An arginine on a strand of the serine/threonine-protein kinase RsbW from Eubacteriales marks the site examined here, which also takes in neighbouring strands, loops and a helical edge. The binder is an antibody Fv. All structures are models, and outcomes reflect computed assessments of the interface rather than measured affinities.

Target: MSEVIKMQFPAKREYIKAIRLAVSGIACNIDYNIDEIEDLKACVAEACILFLCRQASDGLEITLGCDDAIRVSVRGTGNMKMCEECTDCTGFSEEISRLMIESLSDDADFHEENGVLQEVTFSKKPMVQ

Starting Fv: VH: QVQLQQSDAELVKPGASVKISCKASGYDIILQRIHWVKQKPEQGLEWIGYILFYDGDTKYNEKFKGKATLTADKSSSTAYMQLNSLTSEDSAVYFCKMSGGYYWGQGTTLTVSS VL: DIVMTQSQKFMSTSLGNRVSVTCKASQNVTISLAWFQQKPGQSPKTLIYSAIFRQSGVPDRFTGSGSGTDFTLTINNVQSEDLAEYFCQQSYYTPLTFGGGTKLEIK

Folding the sequences together gives this model.
């Protein structure tokens, strides 16, 4: 049974670094190599960017399931609105963000409801077994 | 190895209820949604709904509201689908499917016969 | 509801050939599309997810392409075990919806 860690942040780019560090810190207790940890950090950052740039949210909820691997869930919380003018999102491409998460993780899932992204989940199986 | 093991085939009378199980092994499903799918030979595949193990959150296809009830038991890694007020139209093969990794159960055949 | 259309209900081919199964969505579903294979008497098996990614254990002769509304599953070097029905499914809009299927016959 996984231990679950839940974190709530304001939906702002300035908190992505803290979120990456939290994932990295928790992953150090599992037999990941450095590249695997960097992949997890990249995936959680891209998932947060989806909720900041594809559609604006009030907050970000990060949930980690921890056992012999880390499973990550990123949700937008509060009011989620169409982002007509996102000045913080120059160069954003949803397709690229989704492809990065898919390429760097093992079982990514993008849960949409009526065109609105609700949750991104992903995990990475450590190569050391 | 990831497996979704469903309960055995059921033969039931009209008006009864049935509860189909889907047990996951080889994968920690705490943050996963388990989806349920109905297949009739001539009608193809229909999505029934999902349940998220972590908090029990459910979503139903409007077509199946009132017909299907989804539950989950985290301690046994088992999802359940209860079908109520059965009719011959409910005779089908029912599959569970995991959202991440896209694994399918082997299917459970339900026959509703008088 | 999003209608997923597989216009080719049946396809017939010979061993070693290349076949393409098409799927069209009634609205833009980005890359939130999966392809499933179902052999007679068996449960579906996931071949492709997120339009282009092969599921673990799927031979590289299966490839997915497309985004938005037009998607293709390509089977290169068709083998006898590829006798099956192939379905697409979108997961961008609720309710999730499946294509009607394409049955592949091997001569």
């Amino acid at each position: 049974m996984s231990e679950v860690i839940k974190m709530q942040f304001p939906a702002k780019r300035e908190y992505i670094k803290a979120i990456r560090l939290a994932v990295s810190g928790i992953a150090c207790n599992i037999d990941y190599n450095i590249d695997e940890i960097e992949d997890l950090k990249a995936c959680v950052a891209e998932a947060c960017i989806l909720f900041l740039c594809r559609q604006a949210s009030d907050g970000l909820e990060i949930t980690l399931g921890c056992d012999d691997a880390i499973r990550v869930s990123v949700r937008g919380t509060g009011n989620m609105k169409m982002c007509e003018e996102c000045t913080d999102c120059t160069g954003f491409s949803e397709e690229i963000s989704r492809l990065m998460i898919e390429s760097l993780s093992d079982d990514a899932d993008f849960h949409e409801e009526n065109g609105v992204l609700q949750e991104v989940t992903f995990s990475k199986k450590p190569m050391v077994q | 190895q990831v497996q979704l093991q469903q309960s055995d085939a059921e033969l039931v009378k009209p008006g009864a209820s049935v509860k189909i199980s889907c047990k996951a092994s080889g994968y920690d499903i705490i943050l996963q949604r388990i989806h349920w799918v109905k297949q009739k030979p001539e009608q193809g595949l229909e999505w029934i709904g999902y349940i998220l193990f972590y908090d029990g959150d459910t979503k139903y296809n409007e077509k199946f509201k009132g017909k299907a009830t989804l539950t989950a038991d985290k301690s046994s890694s088992t999802a359940y689908m209860q079908l109520n007020s059965l009719t011959s139209e409910d005779s089908a093969v029912y599959f569970c499917k995991m959202s991440g990794g896209y694994y399918w159960g082997q299917g459970t055949t339900l026959t509703v016969s008088s | 509801d999003i209608v997923m259309t597989q216009s080719q209900k049946f396809m017939s081919t010979s061993l070693g050939n290349r076949v393409s199964v098409t799927c069209k969505a009634s609205q833009n579903v980005t890359i939130s599309l999966a392809w499933f294979q179902q052999k007679p008497g068996q449960s579906p098996k996931t071949l492709i997810y997120s339009a282009i990614f092969r599921q673990s254990g799927v031979p590289d002769r299966f490839t997915g392409s497309g985004s938005g509304t037009d998607f293709t599953l390509t089977i290169n070097n068709v083998q006898s075990e590829d006798l099956a029905e192939y379905f697409c499914q979108q997961s961008y809009y609720t309710p999730l919806t499946f294509g009607g299927g394409t049955k592949l016959e091997i001569k």

Binder residues are marked HC (heavy chain) or LC (light chain) and numbered sequentially along each chain; unmarked residues belong to the target. Initially, CDR-H1 meets that arginine, Arg71, CDR-H2 reaches Lys6, His111 and Glu113, and the LC covers Arg98 and Glu102. Each trial is compared with the parent, the best design so far.

Trial 1 combines HC p.Tyr54Gln in CDR-H2 with LC p.Ser91Gly in CDR-L3; predicted binding drops sharply. HC Tyr54 lies against Val4 and Lys6 and hydrogen bonds to the latter, whereas LC Ser91 only grazes Glu112. The variant cannot be placed reliably. Losing the aromatic ring is a plausible cause, but the mutations are not tested separately.

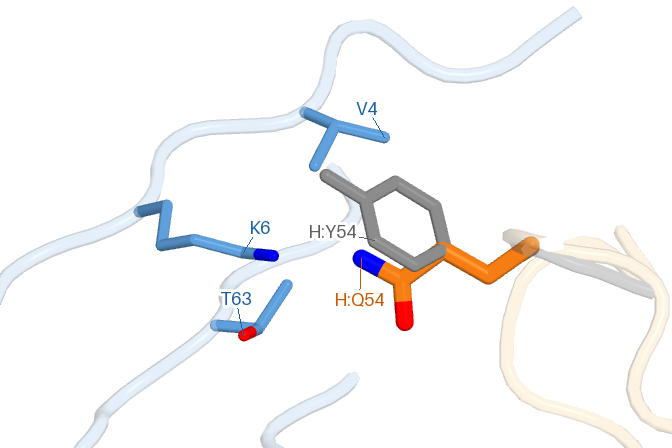
HC p.Tyr54Gln, overlaid on the parent's pose near Val4, Lys6 and Thr63, with the old side chain gray, the new one orange and target residues blue. The close-ups each come from a single predicted structure, whose polar contacts are dashed; the discussion ignores those that don't recur across predictions.

In trial 2, HC p.Gly100Thr in CDR-H3 is a probable wash. The glycine skims Asp109, while threonine rests against Asp107 and Ala108. There appears to be room for a side chain but little to gain from it, and the parent stays.

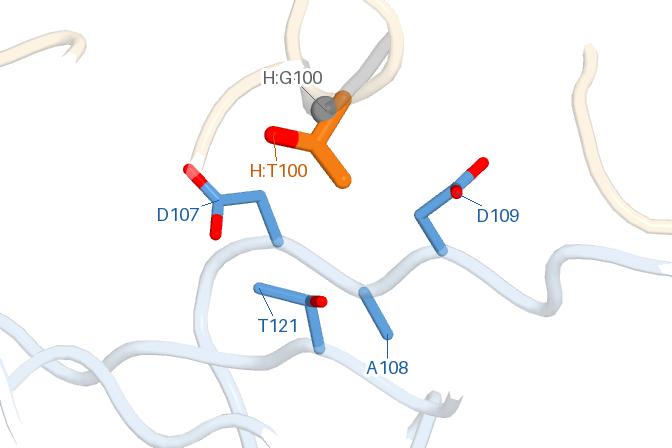
HC p.Gly100Thr with Asp107, Ala108 and Asp109.

Trial 3 swaps in HC p.Asp28Leu in CDR-H1 and HC p.Ser99Gly in CDR-H3, giving a stronger predicted binder. HC Asp28 hydrogen bonds to Ser2 but sits near the like-charged Asp67. Leucine lies along Gly65, Cys66 and Asp67 and keeps the backbone hydrogen bond to Arg71, while HC position 99 remains marginal to Asp109. Elsewhere, HC Gln32 gains contacts with Arg71 and Asp107, and hydrogen bonds to Lys6 and Glu102 lapse. Relief of repulsion may contribute, although neither mutation is isolated. Both are carried forward.

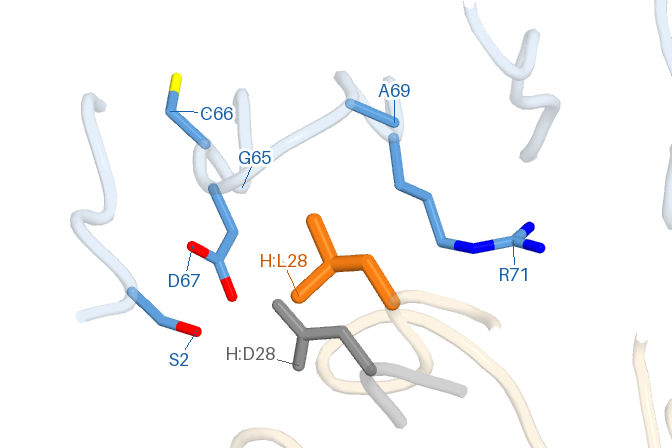
HC p.Asp28Leu with Ser2, Gly65, Cys66, Asp67 and Arg71.

Trial 4 tries HC p.Ile29Val with HC p.Gln32Asp, both in CDR-H1; modelled binding rises. HC position 29 has no persistent target contact either way. HC position 32 exchanges its hydrogen bond to Asp107 for a salt bridge with Arg71. HC Leu28 now touches Arg71 but loses its backbone bond there, and LC Ser50 regains its bond to Glu102. Charge pairing is a likely contributor, though the valine's share is unknown. Both enter the parent.

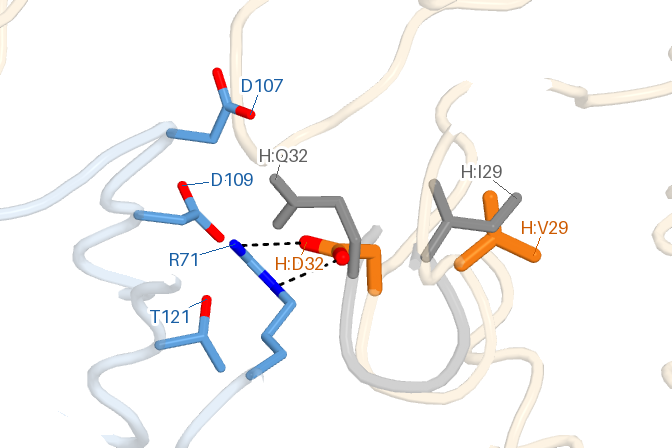
HC p.Gln32Asp and HC p.Ile29Val with Arg71, Asp107 and Asp109.

Trial 5 applies HC p.Gly100Thr to this parent, with a probable large impairment. The glycine now lightly borders Arg71, Asp107, Ala108 and Asp109. Threonine presses against them and hydrogen bonds to Arg71 and Thr121, so lost contacts do not explain the result. The loop may sit closer than in trial 2, leaving less room for a branched side chain.

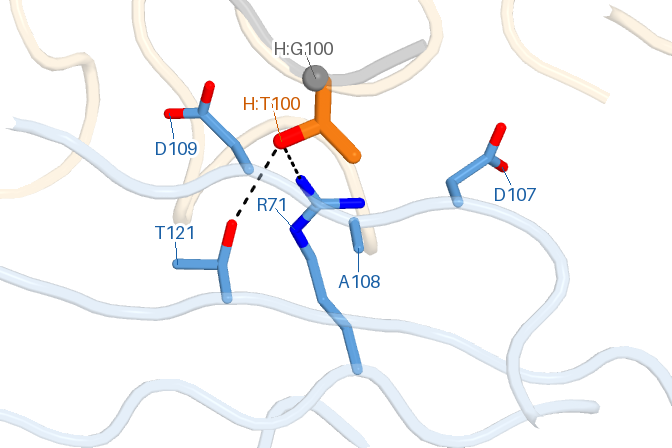
HC p.Gly100Thr with Arg71, Asp107, Ala108, Asp109 and Thr121.

With LC p.Ser32Asn in CDR-L1 and LC p.Tyr49Trp in the framework, trial 6 yields a much weaker predicted binder. Asparagine preserves the serine's hydrogen bonds to Arg98 and Glu112, and tryptophan, like tyrosine, lies against Glu102. The contacts offer no explanation. Both residues are larger and might crowd the helix, but their effects cannot be separated.

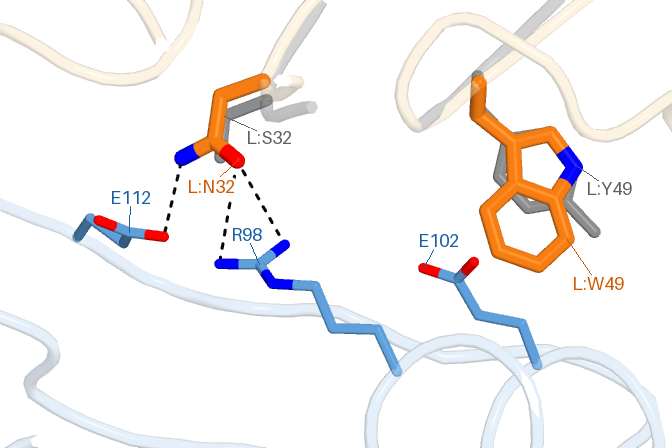
LC p.Ser32Asn and LC p.Tyr49Trp with Arg98, Glu102 and Glu112.

Trial 7 tests HC p.Gly101Thr in CDR-H3; computed binding falls steeply. Glycine brushes Asp107 and Ala108, whereas threonine makes no lasting contact. So small a loss hardly accounts for the outcome, and the loop may need a backbone conformation that glycine adopts more readily.

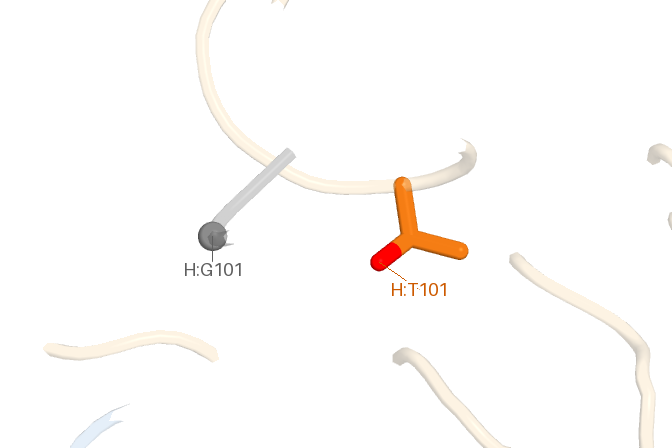
HC p.Gly101Thr, with the parent overlaid on the new pose and no target residue near enough to draw.

In trial 8, HC p.Leu28Asn is a probable major impairment. Leucine contacts Asp67 and Arg71, but the asparagine variant has no dependable pose. Since leucine is also preferred to aspartate, albeit in a paired trial, this patch seems to suit a nonpolar side chain over a short polar one.

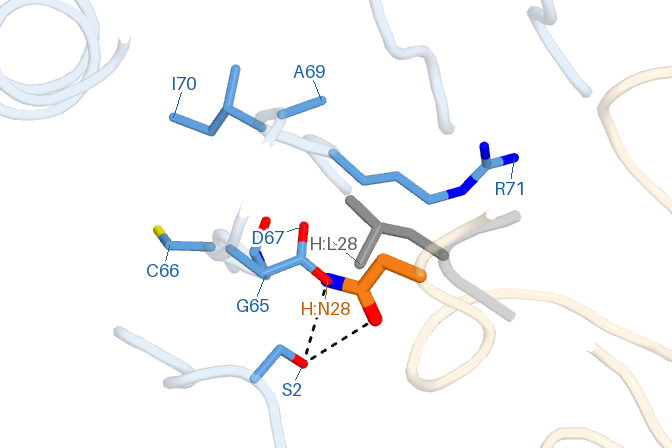
HC p.Leu28Asn with Gly65, Cys66, Asp67 and Arg71.

Trial 9 substitutes HC p.Tyr27Arg in CDR-H1, and the Fv is expected to bind more strongly. Tyrosine lies against Arg71 and Asp107, hydrogen bonding to the former. Arginine stays against both and forms a salt bridge with Asp107, while HC Leu28 shifts from Arg71 toward Ser2 and Gly65. The bridge apparently outweighs the like charge of Arg71, which HC Asp32 may partly offset. The mutation is retained.

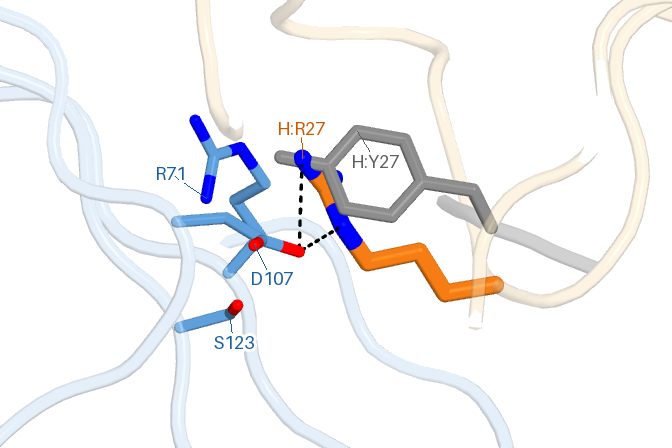
HC p.Tyr27Arg with Arg71, Asp107 and Ser123.

Trial 10 tries HC p.Asp32Ser; modelled binding drops markedly. Aspartate forms a salt bridge with Arg71, and with serine the complex is no longer reliably positioned. The neutral glutamine of earlier parents does give a pose, so serine may be too short, or the negative charge may matter more with HC Arg27 nearby.

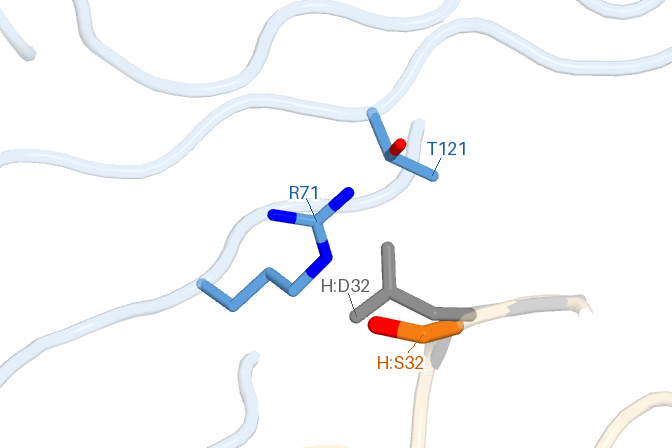
HC p.Asp32Ser with Arg71 and Thr121.

In trial 11, HC p.Tyr103Leu in CDR-H3 is a probable impairment. Tyrosine rests against Asp107 and hydrogen bonds to it, whereas leucine keeps no stable contact. HC Ile30 also leaves Val4. The carboxylate presumably favors a partner with the reach and hydroxyl that leucine lacks.

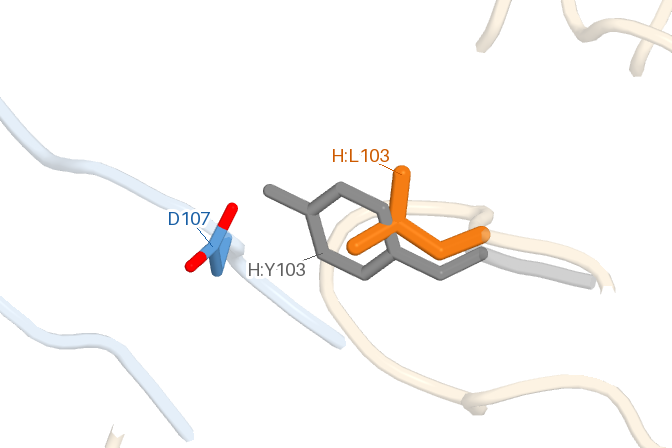
HC p.Tyr103Leu with Asp107.

Swapping in LC p.Tyr49Leu in trial 12 gives a stronger predicted binder. Tyrosine lies against Glu102, which leucine scarcely reaches. LC Phe53 moves from Leu99 to Ser103, and HC Ile30 loses contact with Val4. Less bulk may let CDR-L2 settle against the helix, a reading compatible with the tryptophan variant of trial 6. The mutation is carried forward.

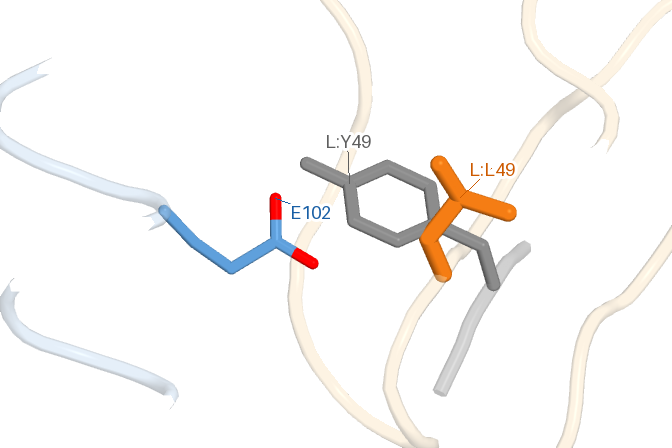
LC p.Tyr49Leu with Glu102.

Trial 13 tests HC p.Tyr50Leu in CDR-H2; computed binding holds steady. The tyrosine's hydrogen bonds to His111 and Glu113 disappear, and leucine only grazes His111. HC Tyr54 regains its bond to Lys6 and HC Lys59 fits closer to Glu113, which may compensate. The parent is unchanged.

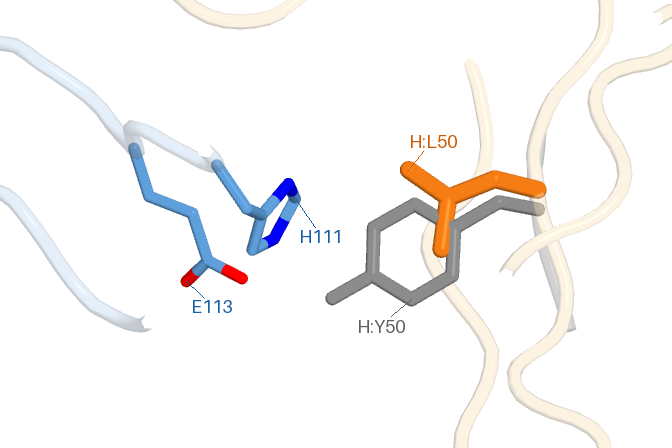
HC p.Tyr50Leu with His111 and Glu113.

In trial 14, LC p.Tyr92Phe in CDR-L3 is probably neutral. Either ring lies against Glu112 and Gly115, and the backbone hydrogen bonds to Asn114 and Gly115 persist. The hydroxyl appears dispensable, and the parent stays.

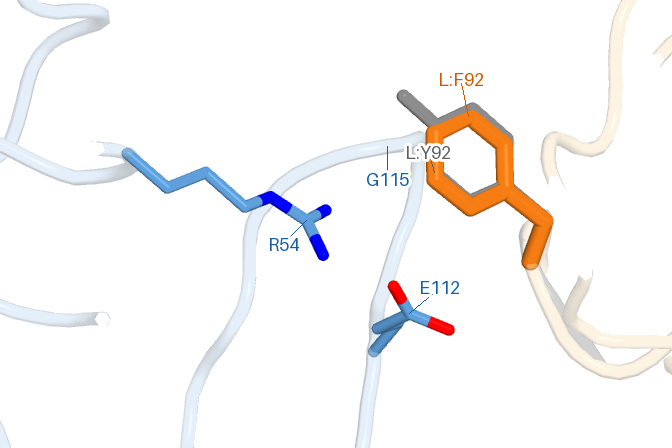
LC p.Tyr92Phe with Arg54, Glu112 and Gly115.

The best design is that of trial 12, carrying HC p.Tyr27Arg, HC p.Asp28Leu, HC p.Ile29Val, HC p.Gln32Asp, HC p.Ser99Gly and LC p.Tyr49Leu. Its interface is confidently modelled, and its predicted binding is far better than that of the starting Fv.

Final Fv: VH: QVQLQQSDAELVKPGASVKISCKASGRLVILDRIHWVKQKPEQGLEWIGYILFYDGDTKYNEKFKGKATLTADKSSSTAYMQLNSLTSEDSAVYFCKMGGGYYWGQGTTLTVSS VL: DIVMTQSQKFMSTSLGNRVSVTCKASQNVTISLAWFQQKPGQSPKTLILSAIFRQSGVPDRFTGSGSGTDFTLTINNVQSEDLAEYFCQQSYYTPLTFGGGTKLEIK

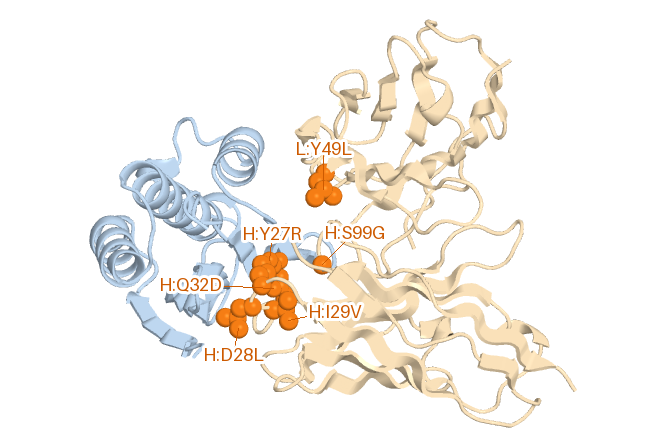
The final complex, with the target pale blue, the binder pale orange and side chains differing from the start as orange spheres.

The predictions favor complementary charges around Arg71 and Asp107: aspartate at HC 32 for the former, and arginine at HC 27 with tyrosine at HC 103 for the latter. They also favor nonpolar leucine at HC 28 beside Gly65 and Cys66, glycines at HC 100 and 101, and leucine rather than an aromatic residue at LC 49 near Glu102. Salt bridges from HC Arg33 to Glu119 and HC Lys59 to Glu113 complete the modelled interface but are untested. HC 50 tolerates leucine, and LC 92 needs no hydroxyl.

The models disfavor short polar residues at HC 28, serine at HC 32, leucine at HC 103 and threonine in place of either CDR-H3 glycine in this setting, even where it adds hydrogen bonds. On paired evidence only, they also caution against replacing HC Tyr54 or LC Ser91 and against enlarging LC 32 or LC 49.